Editing a nanobody against Sm protein F

The surface of Sm protein F poses a problem of mixed chemistry: nonpolar side chains lie beside charged ones, across helix, strand and loop. A binder must cover the oily patches without leaving charges or backbone groups stripped of water and unpaired. The binder here was a 124-residue nanobody, and the target was this eukaryotic protein.

Target sequence: MDTVSDINPRPFLEEITRKQIIVRLKWGWELRGVLKSSDQYMNLHMLNTEEYVDGKSRGILGEVLVRCNNVLYIRQCPDEK

Starting nanobody: DVQLVESGGGLVHPGGSLRLSCAASGRTSGIIAMGWFRQAPGKDREFVAAILRRSGTTYYADSVQGRFTISRDNDKNSVYLQMNSLKPEDTAVYYCAAREAFSFDNPLTGFDYWGRGTQVTVSS

Predicted structure:
């Protein structure tokens, strides 16, 4: 099995900082908002965050901290066109 | 929808070189990274190289470090893989891949889009 050991995910976070992102949580919920920053433990500081469950908005959470251990994946939103 | 088209594969002698190209089209503005994977007959698909779109940070599998170089041309939505000092063990179908997502546990897996592949054969 080919693996790429010692991969630092920090450069990936830098790629999406200050961008609109979708964070998929391990239990299936999504948080959609702007990534303001991340800390040394890769916890995410998000702004204008909206919670989605099953594709439907559950409301606006505003400013949130997302613990890295709850994150399944992060994706960047395409430009809005 | 993102479409990826590879080119540049072929037959080459050991020690030789090839340059692979991959062009992305469609809704490419959300792509974070592009890269290359390969699959030899009877083996699992394995990571070869990746490059981040904004920073240009590169990653390589240990088996190709120092021999392969990935590069990008963002104006053409393209990535290239320069393969030098090729060995018979490099024989495989090479797939271009692109991603809009990553995970912390394994940031170089989970590519969202894949090309059809291009064959590279290294033999006498």
């Amino acid at each position: 099995m080919d693996t790429v050991s010692d991969i630092n995910p920090r450069p990936f976070l830098e790629e999406i900082t200050r961008k609109q992102i979708i964070v998929r949580l391990k239990w299936g919920w999504e948080l959609r908002g702007v990534l303001k920053s991340s800390d040394q433990y890769m916890n995410l500081h998000m702004l204008n965050t909206e919670e989605y469950v099953d594709g439907k908005s559950r409301g606006i959470l505003g400013e949130v901290l997302v613990r890295c251990n709850n994150v399944l994946y992060i994706r960047q939103c395409p430009d809005e066109k | 929808d993102v479409q990826l088209v590879e080119s540049g594969g072929g037959l080459v002698h050991p020690g030789g070189s090839l340059r692979l190209s991959c062009a992305a089209s469609g809704r490419t503005s959300g792509i974070i990274a592009m890269g290359w994977f390969r699959q030899a007959p009877g083996k699992d698909r394995e990571f070869v190289a990746a490059i981040l779109r904004r920073s240009g940070t590169t990653y390589y599998a240990d088996s190709v470090q120092g021999r392969f170089t990935i590069s990008r041309d963002n104006d053409k939505n393209s990535v290239y893989l320069q393969m030098n000092s090729l060995k018979p063990e490099d024989t495989a179908v090479y797939y271009c891949a692109a991603r809009e997502a990553f995970s912390f546990d394994n940031p170089l897996t989970g590519f969202d889009y894949w090309g059809r592949g291009t064959q590279v054969t290294v033999s006498s």

All structures and effects on binding described here were computed, and none has been checked by experiment. Residues are numbered sequentially along each chain, not by an antibody scheme. Each step edited the current lead and was compared with it. The first lead was the starting nanobody, which had no reliably modelled position on the target.

Step 1. Once I31V was made, the predicted interaction with the target stayed about the same. The edit trimmed one carbon from a branched, nonpolar side chain in the binder's CDR1. V31 made no consistent contact with the target, and the edit was not kept.

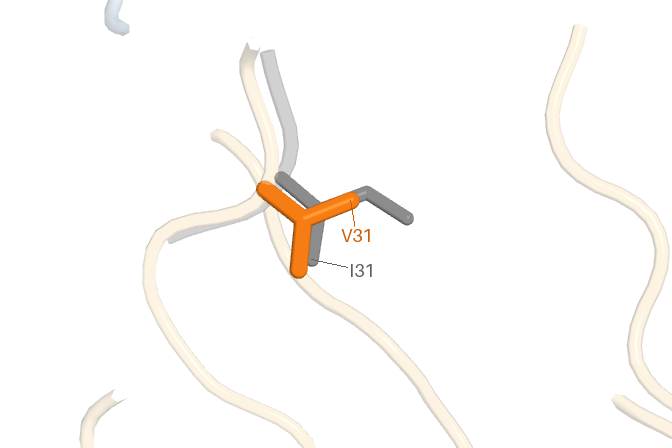
I31V, with no target residue near enough to draw; close-ups show the old side chain in gray, the new one in orange and target residues in blue. The close-ups each come from a single predicted structure, whose polar contacts are dashed; the text follows the consensus of the predictions, so the two can differ.

Step 2. Putting S55N/F104I into the binder lowered its predicted affinity. CDR2 exchanged a small hydroxyl for a larger amide, and CDR3 exchanged a flat ring for a branched aliphatic group. Neither design settled into a credible complex, so contacts could not explain the decline. Both edits were dropped.

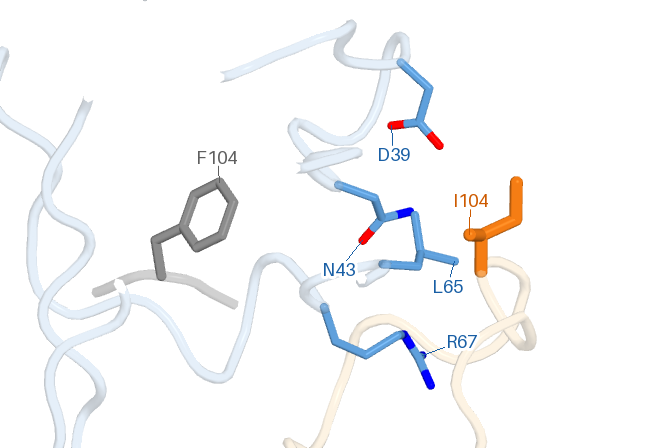
F104I, with the old binder laid onto the new pose, near target D39, N43, L65 and R67.

Step 3. For the I32R/F104M variant, modelled binding deteriorated. A nonpolar CDR1 residue became long and positively charged, while the CDR3 ring became a flexible thioether. The placement remained uncertain, neither edit could be blamed alone, and the lead stood.

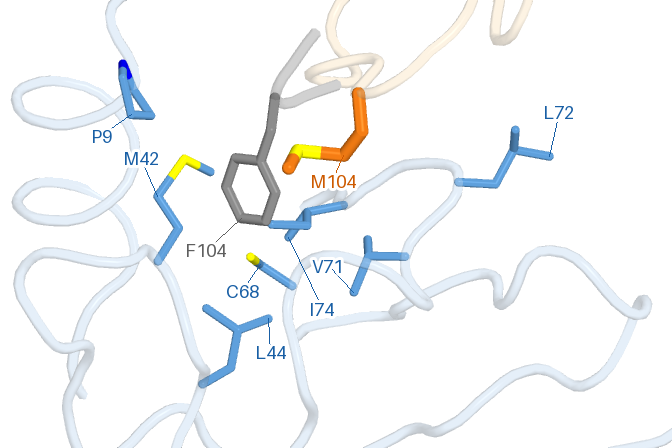
F104M with target P9, M42, C68, V71 and I74.

Step 4. With F102L in place, the predicted interaction was undermined. Leucine kept this CDR3 position nonpolar but offered less surface than phenylalanine. As a lone edit, it suggested that the ring mattered, although no dependable structure showed why. F102 was retained.

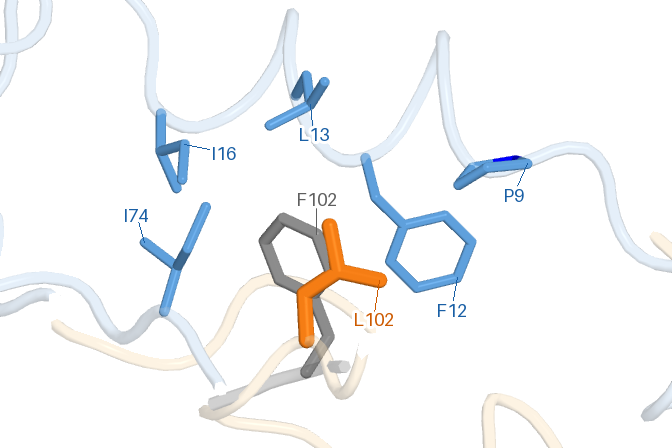
F102L with target P9, F12, L13, I16 and I74.

Step 5. When L52Y/R54L went into CDR2, expected affinity fell. The pair added a bulky phenol at one position and removed a positive charge at the other. With no trustworthy binding geometry, the cause stayed open, and the pair was discarded.

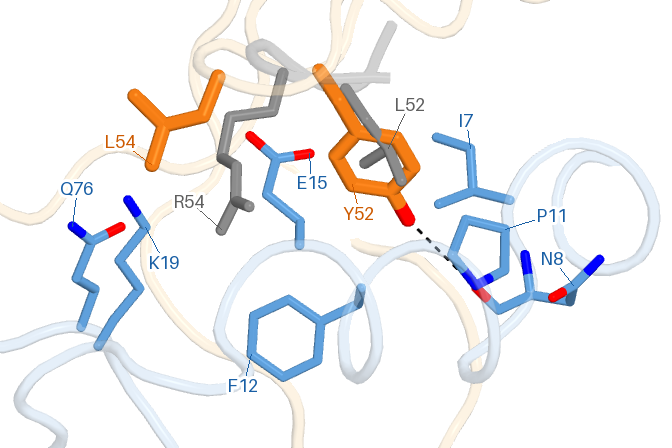
L52Y/R54L with target P11, F12, E15 and K19.

Step 6. The G30M/L108T variant was predicted to bind less well. Methionine put a side chain on a flexible CDR1 glycine, and threonine made a CDR3 position smaller and more polar. The models again gave no firm contacts to interpret, and the lead was unchanged.

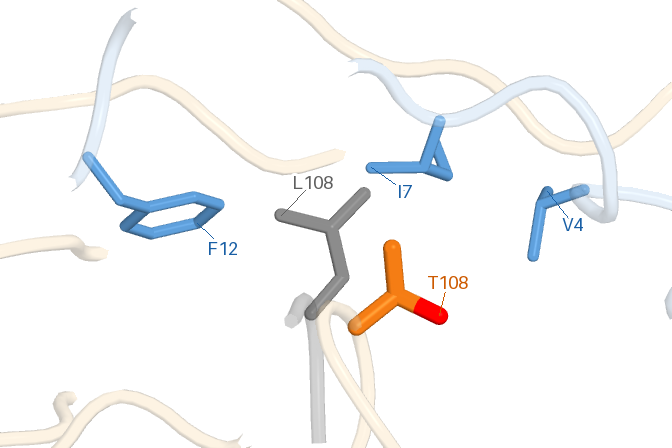
L108T with target V4, I7 and F12.

Step 7. Once F102M was made, the computed interaction weakened. The binder still lacked a defined position, but methionine had now fallen short just as leucine had. Nonpolar character alone seemed insufficient at this CDR3 site, and F102 stayed.

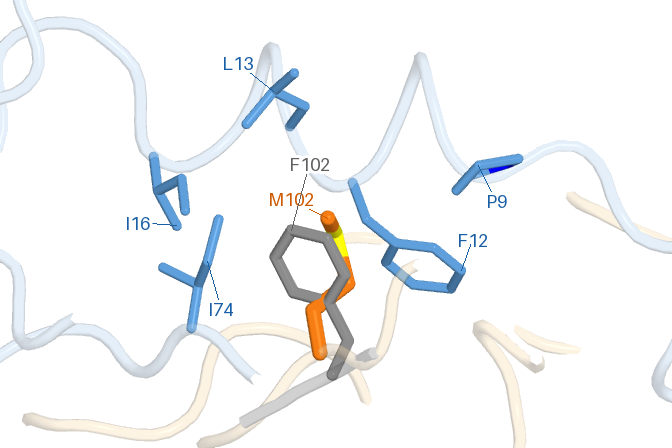
F102M with target P9, F12, L13, I16 and I74.

Step 8. Introducing Y59M/F102Y reduced predicted affinity. CDR2 lost an aromatic ring, while the CDR3 ring gained a hydroxyl. The complex remained unresolved, and the paired change could not show whether tyrosine alone was tolerated at 102. Neither edit was kept.

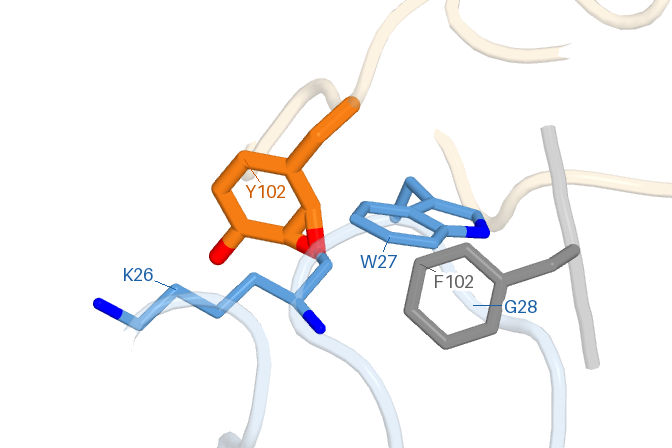
F102Y, with the old binder laid onto the new pose, near target K26, W27 and G28.

Step 9. For the F104M/L108E variant, modelled binding declined. Both edits lay in CDR3, one removing a ring and the other replacing a hydrophobic group with a negative charge. No reliable contacts accounted for the result, and the variant was set aside.

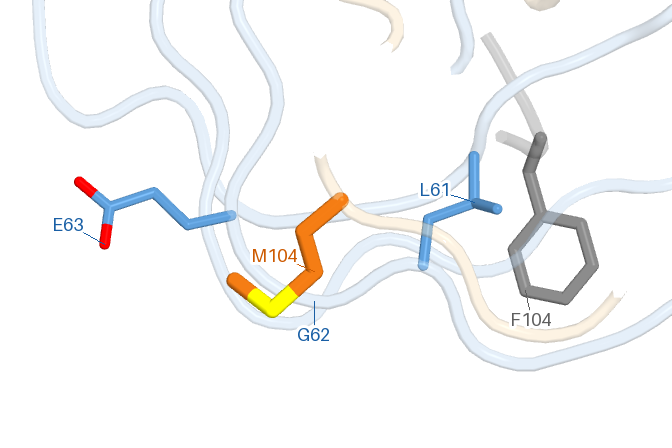
F104M, with the old binder laid onto the new pose, near target L61, G62 and E63.

Step 10. After R54K/F102K, the predicted interaction was weaker. The CDR2 edit conserved a positive charge, whereas the CDR3 edit put one in place of a ring. Losing F102 again was a plausible cause, but the edits were not separated and the placement was doubtful. The starting design remained the lead.

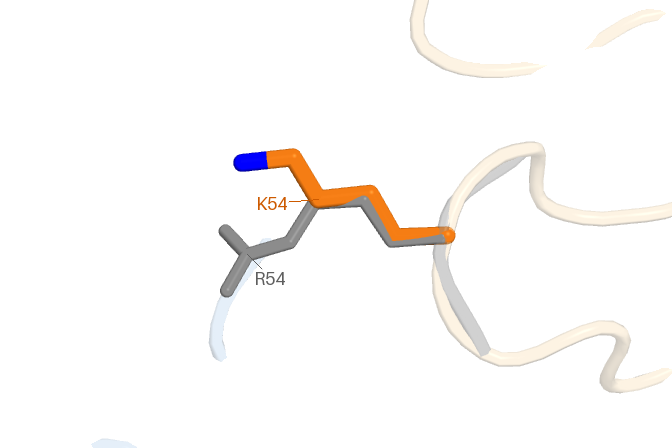
R54K, with the old binder laid onto the new pose and no target residue near enough to draw.

Step 11. Putting T57I/F104L into the binder raised its predicted affinity, and a well-defined complex emerged. In CDR2, I57 rested against P11 in the target's helix. In CDR3, L104 nestled among target L13, C68, V71 and I74, a nonpolar cluster formed by helix and strand. Isoleucine probably suited the proline ring better than polar threonine, and leucine may have fitted the cluster better than a rigid ring. The edits came together, however, so neither could claim the gain. This variant became the current lead.

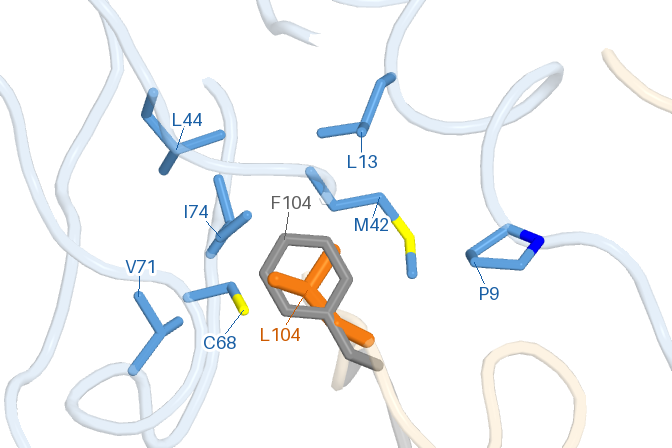
F104L with target L13, M42, C68, V71 and I74.

Step 12. For the L52R variant, modelled binding deteriorated sharply. In the lead, L52 of CDR2 lay against target P11, F12 and E15; with arginine there, the complex could no longer be placed with confidence. Although E15 offered an opposite charge, the position apparently needed a compact, nonpolar group to cover the neighboring rings. L52 was retained.

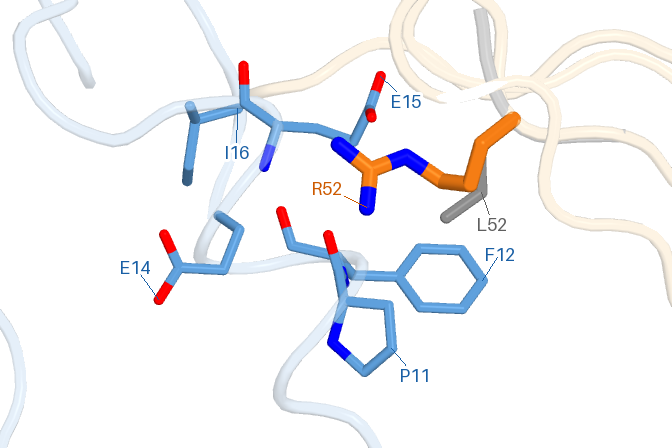
L52R, with the variant laid onto the earlier design's pose, near target P11, F12 and E15.

Step 13. Once E100T was made, the predicted interaction was greatly strengthened. E100 in CDR3 had formed a salt bridge with target R75. T100 hydrogen-bonded to R75 instead, and its backbone paired with that of target Q76. Elsewhere in the binder, D112 took up a salt bridge with R75, the G30 backbone hydrogen-bonded to Q76, and I32 settled against Q76. Threonine is short and favors extended backbones, which may have helped CDR3 line up with the target's strand. Giving up a salt bridge can evidently pay when its partner finds other support. This variant became the current lead.

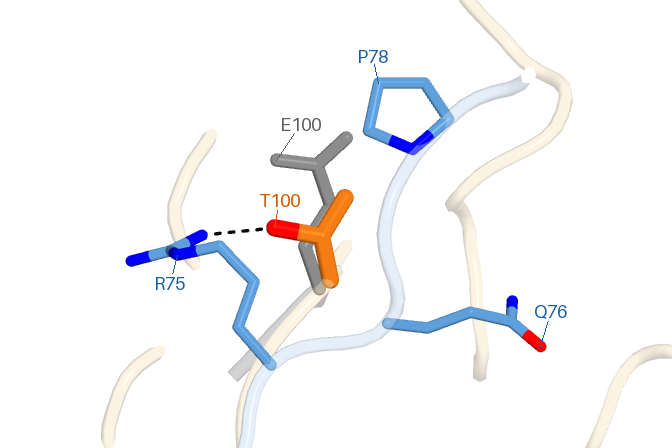
E100T with target R75, Q76 and P78.

Step 14. When P107W went into CDR3, expected affinity fell steeply. Proline had fitted against target I7, P9 and F12. Tryptophan still touched I7 and F12 and reached V4, but it lost P9, and the binder's neighboring L108 lost its contact with F12. The large ring probably disturbed a close fit that proline's small size and rigid backbone had supported. The edit was rejected.

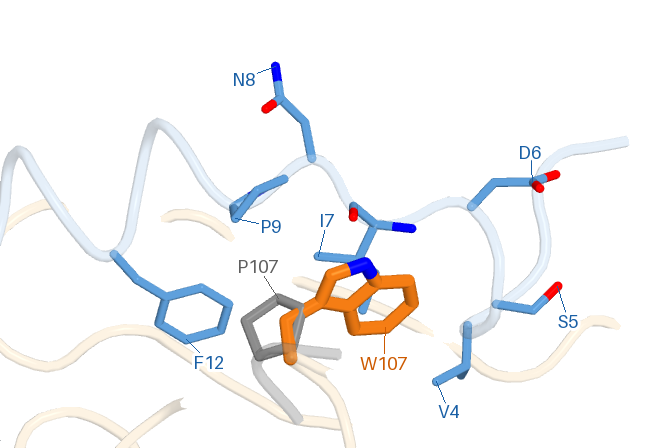
P107W with target V4, I7, P9 and F12.

Step 15. The I32N variant was predicted to bind far less well. I32 in CDR1 had leaned on target E15, I16 and Q76, spanning helix and strand, and with asparagine no convincing complex remained. A polar amide was probably a poor cover for I16 and the carbon portions of the other side chains. I32 stayed.

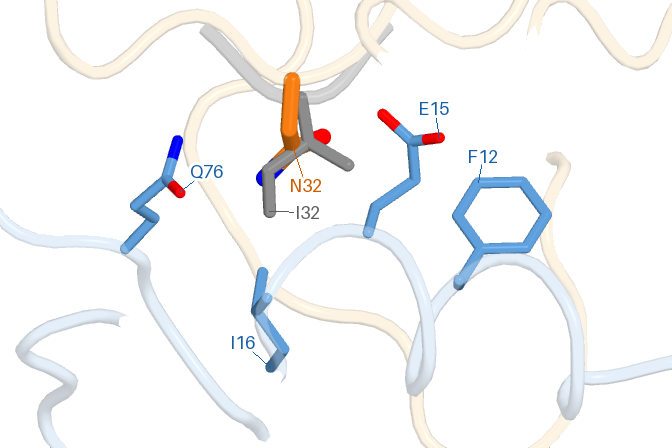
I32N, with the variant laid onto the earlier design's pose, near target E15, I16 and Q76.

Step 16. Once F102M was made again, now in the current lead, the computed interaction was severely undermined. The binder's F102 had been seated among target F12, L13, I16 and I74, with its backbone hydrogen-bonded to that of I74. With methionine, the placement became uncertain. A broad, rigid ring probably filled this hollow and steadied the backbone pairing, which would also fit the earlier declines with leucine and methionine. F102 was kept.

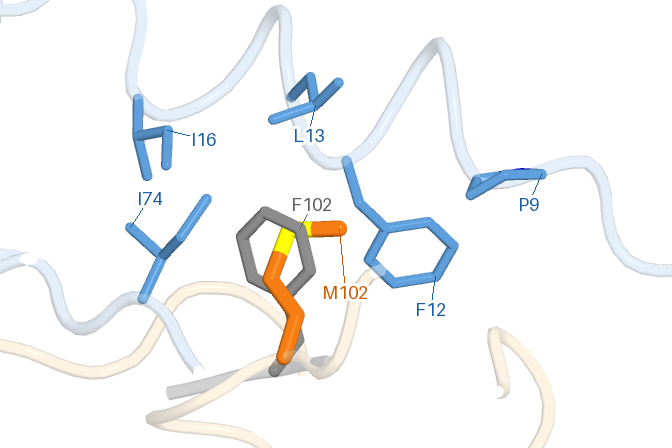
F102M in the later lead, with target P9, F12, L13, I16 and I74.

Step 17. Introducing L52I/L108Y lowered predicted affinity drastically. Binder L52 had covered target P11, F12 and E15, while binder L108 had covered V4, I7 and F12. The variant had no dependable binding geometry. Shifted branching at 52 or added bulk at 108 could have spoiled the fit around target F12, but the pair did not reveal which. Both leucines stayed.

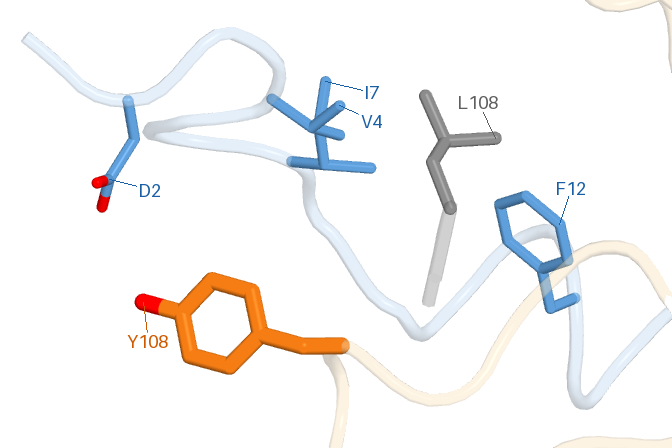
L108Y, with the variant laid onto the earlier design's pose, near target V4, I7 and F12.

Step 18. For the R99M variant, modelled binding improved greatly. R99 in CDR3 had only grazed target F12, whereas M99 packed against it, and the backbone of binder I31 gained a hydrogen bond to target Q76. Methionine probably supplied a long, adaptable contact without the cost of holding a charge in nonpolar surroundings. This variant became the current lead.

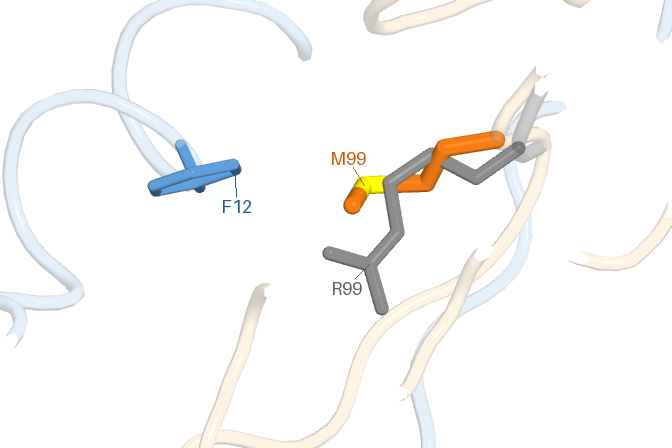
R99M with target F12.

The best design overall carried T57I/R99M/E100T/F104L. It had a confidently modelled interface and was predicted to bind far better than the start.

Final nanobody: DVQLVESGGGLVHPGGSLRLSCAASGRTSGIIAMGWFRQAPGKDREFVAAILRRSGITYYADSVQGRFTISRDNDKNSVYLQMNSLKPEDTAVYYCAAMTAFSLDNPLTGFDYWGRGTQVTVSS

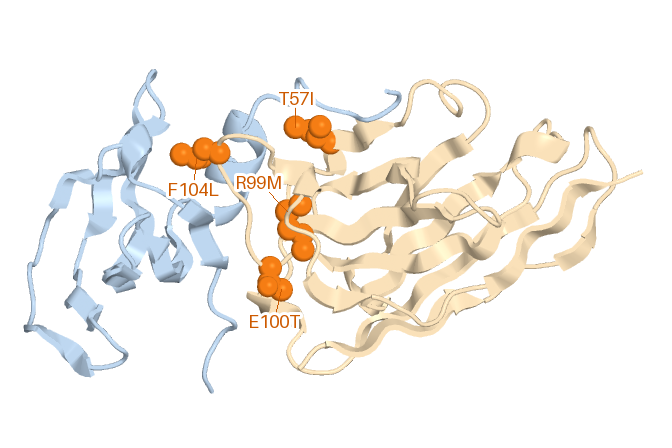
The whole final complex, with the target in pale blue, the binder in pale orange and side chains that differ from the start as orange spheres.

The predictions favored a closely fitted nonpolar surface around target F12, supplied by binder L52, Y59, M99, F102, P107 and L108. The preferred side chains were phenylalanine at 102, leucine at 52, methionine at 99, compact proline at 107 and isoleucine at 32, beside target I16. Binder I57 on target P11 and L104 in the cluster around target V71 were favored as a pair.

Polar contacts bordered this core. Along the target's I74 to Q76 strand, the models favored backbone pairing with binder F102 and T100, a short hydroxyl side chain at 100, and binder D112 opposite target R75. Binder residues 53 to 55 hydrogen-bonded to target E15, although R54 remained near the like charges of target R18 and K19. The changes to avoid, by these predictions, were a positive charge at binder 52 or 99, a polar amide at 32, a bulky ring at 107 and loss of the aromatic ring at 102.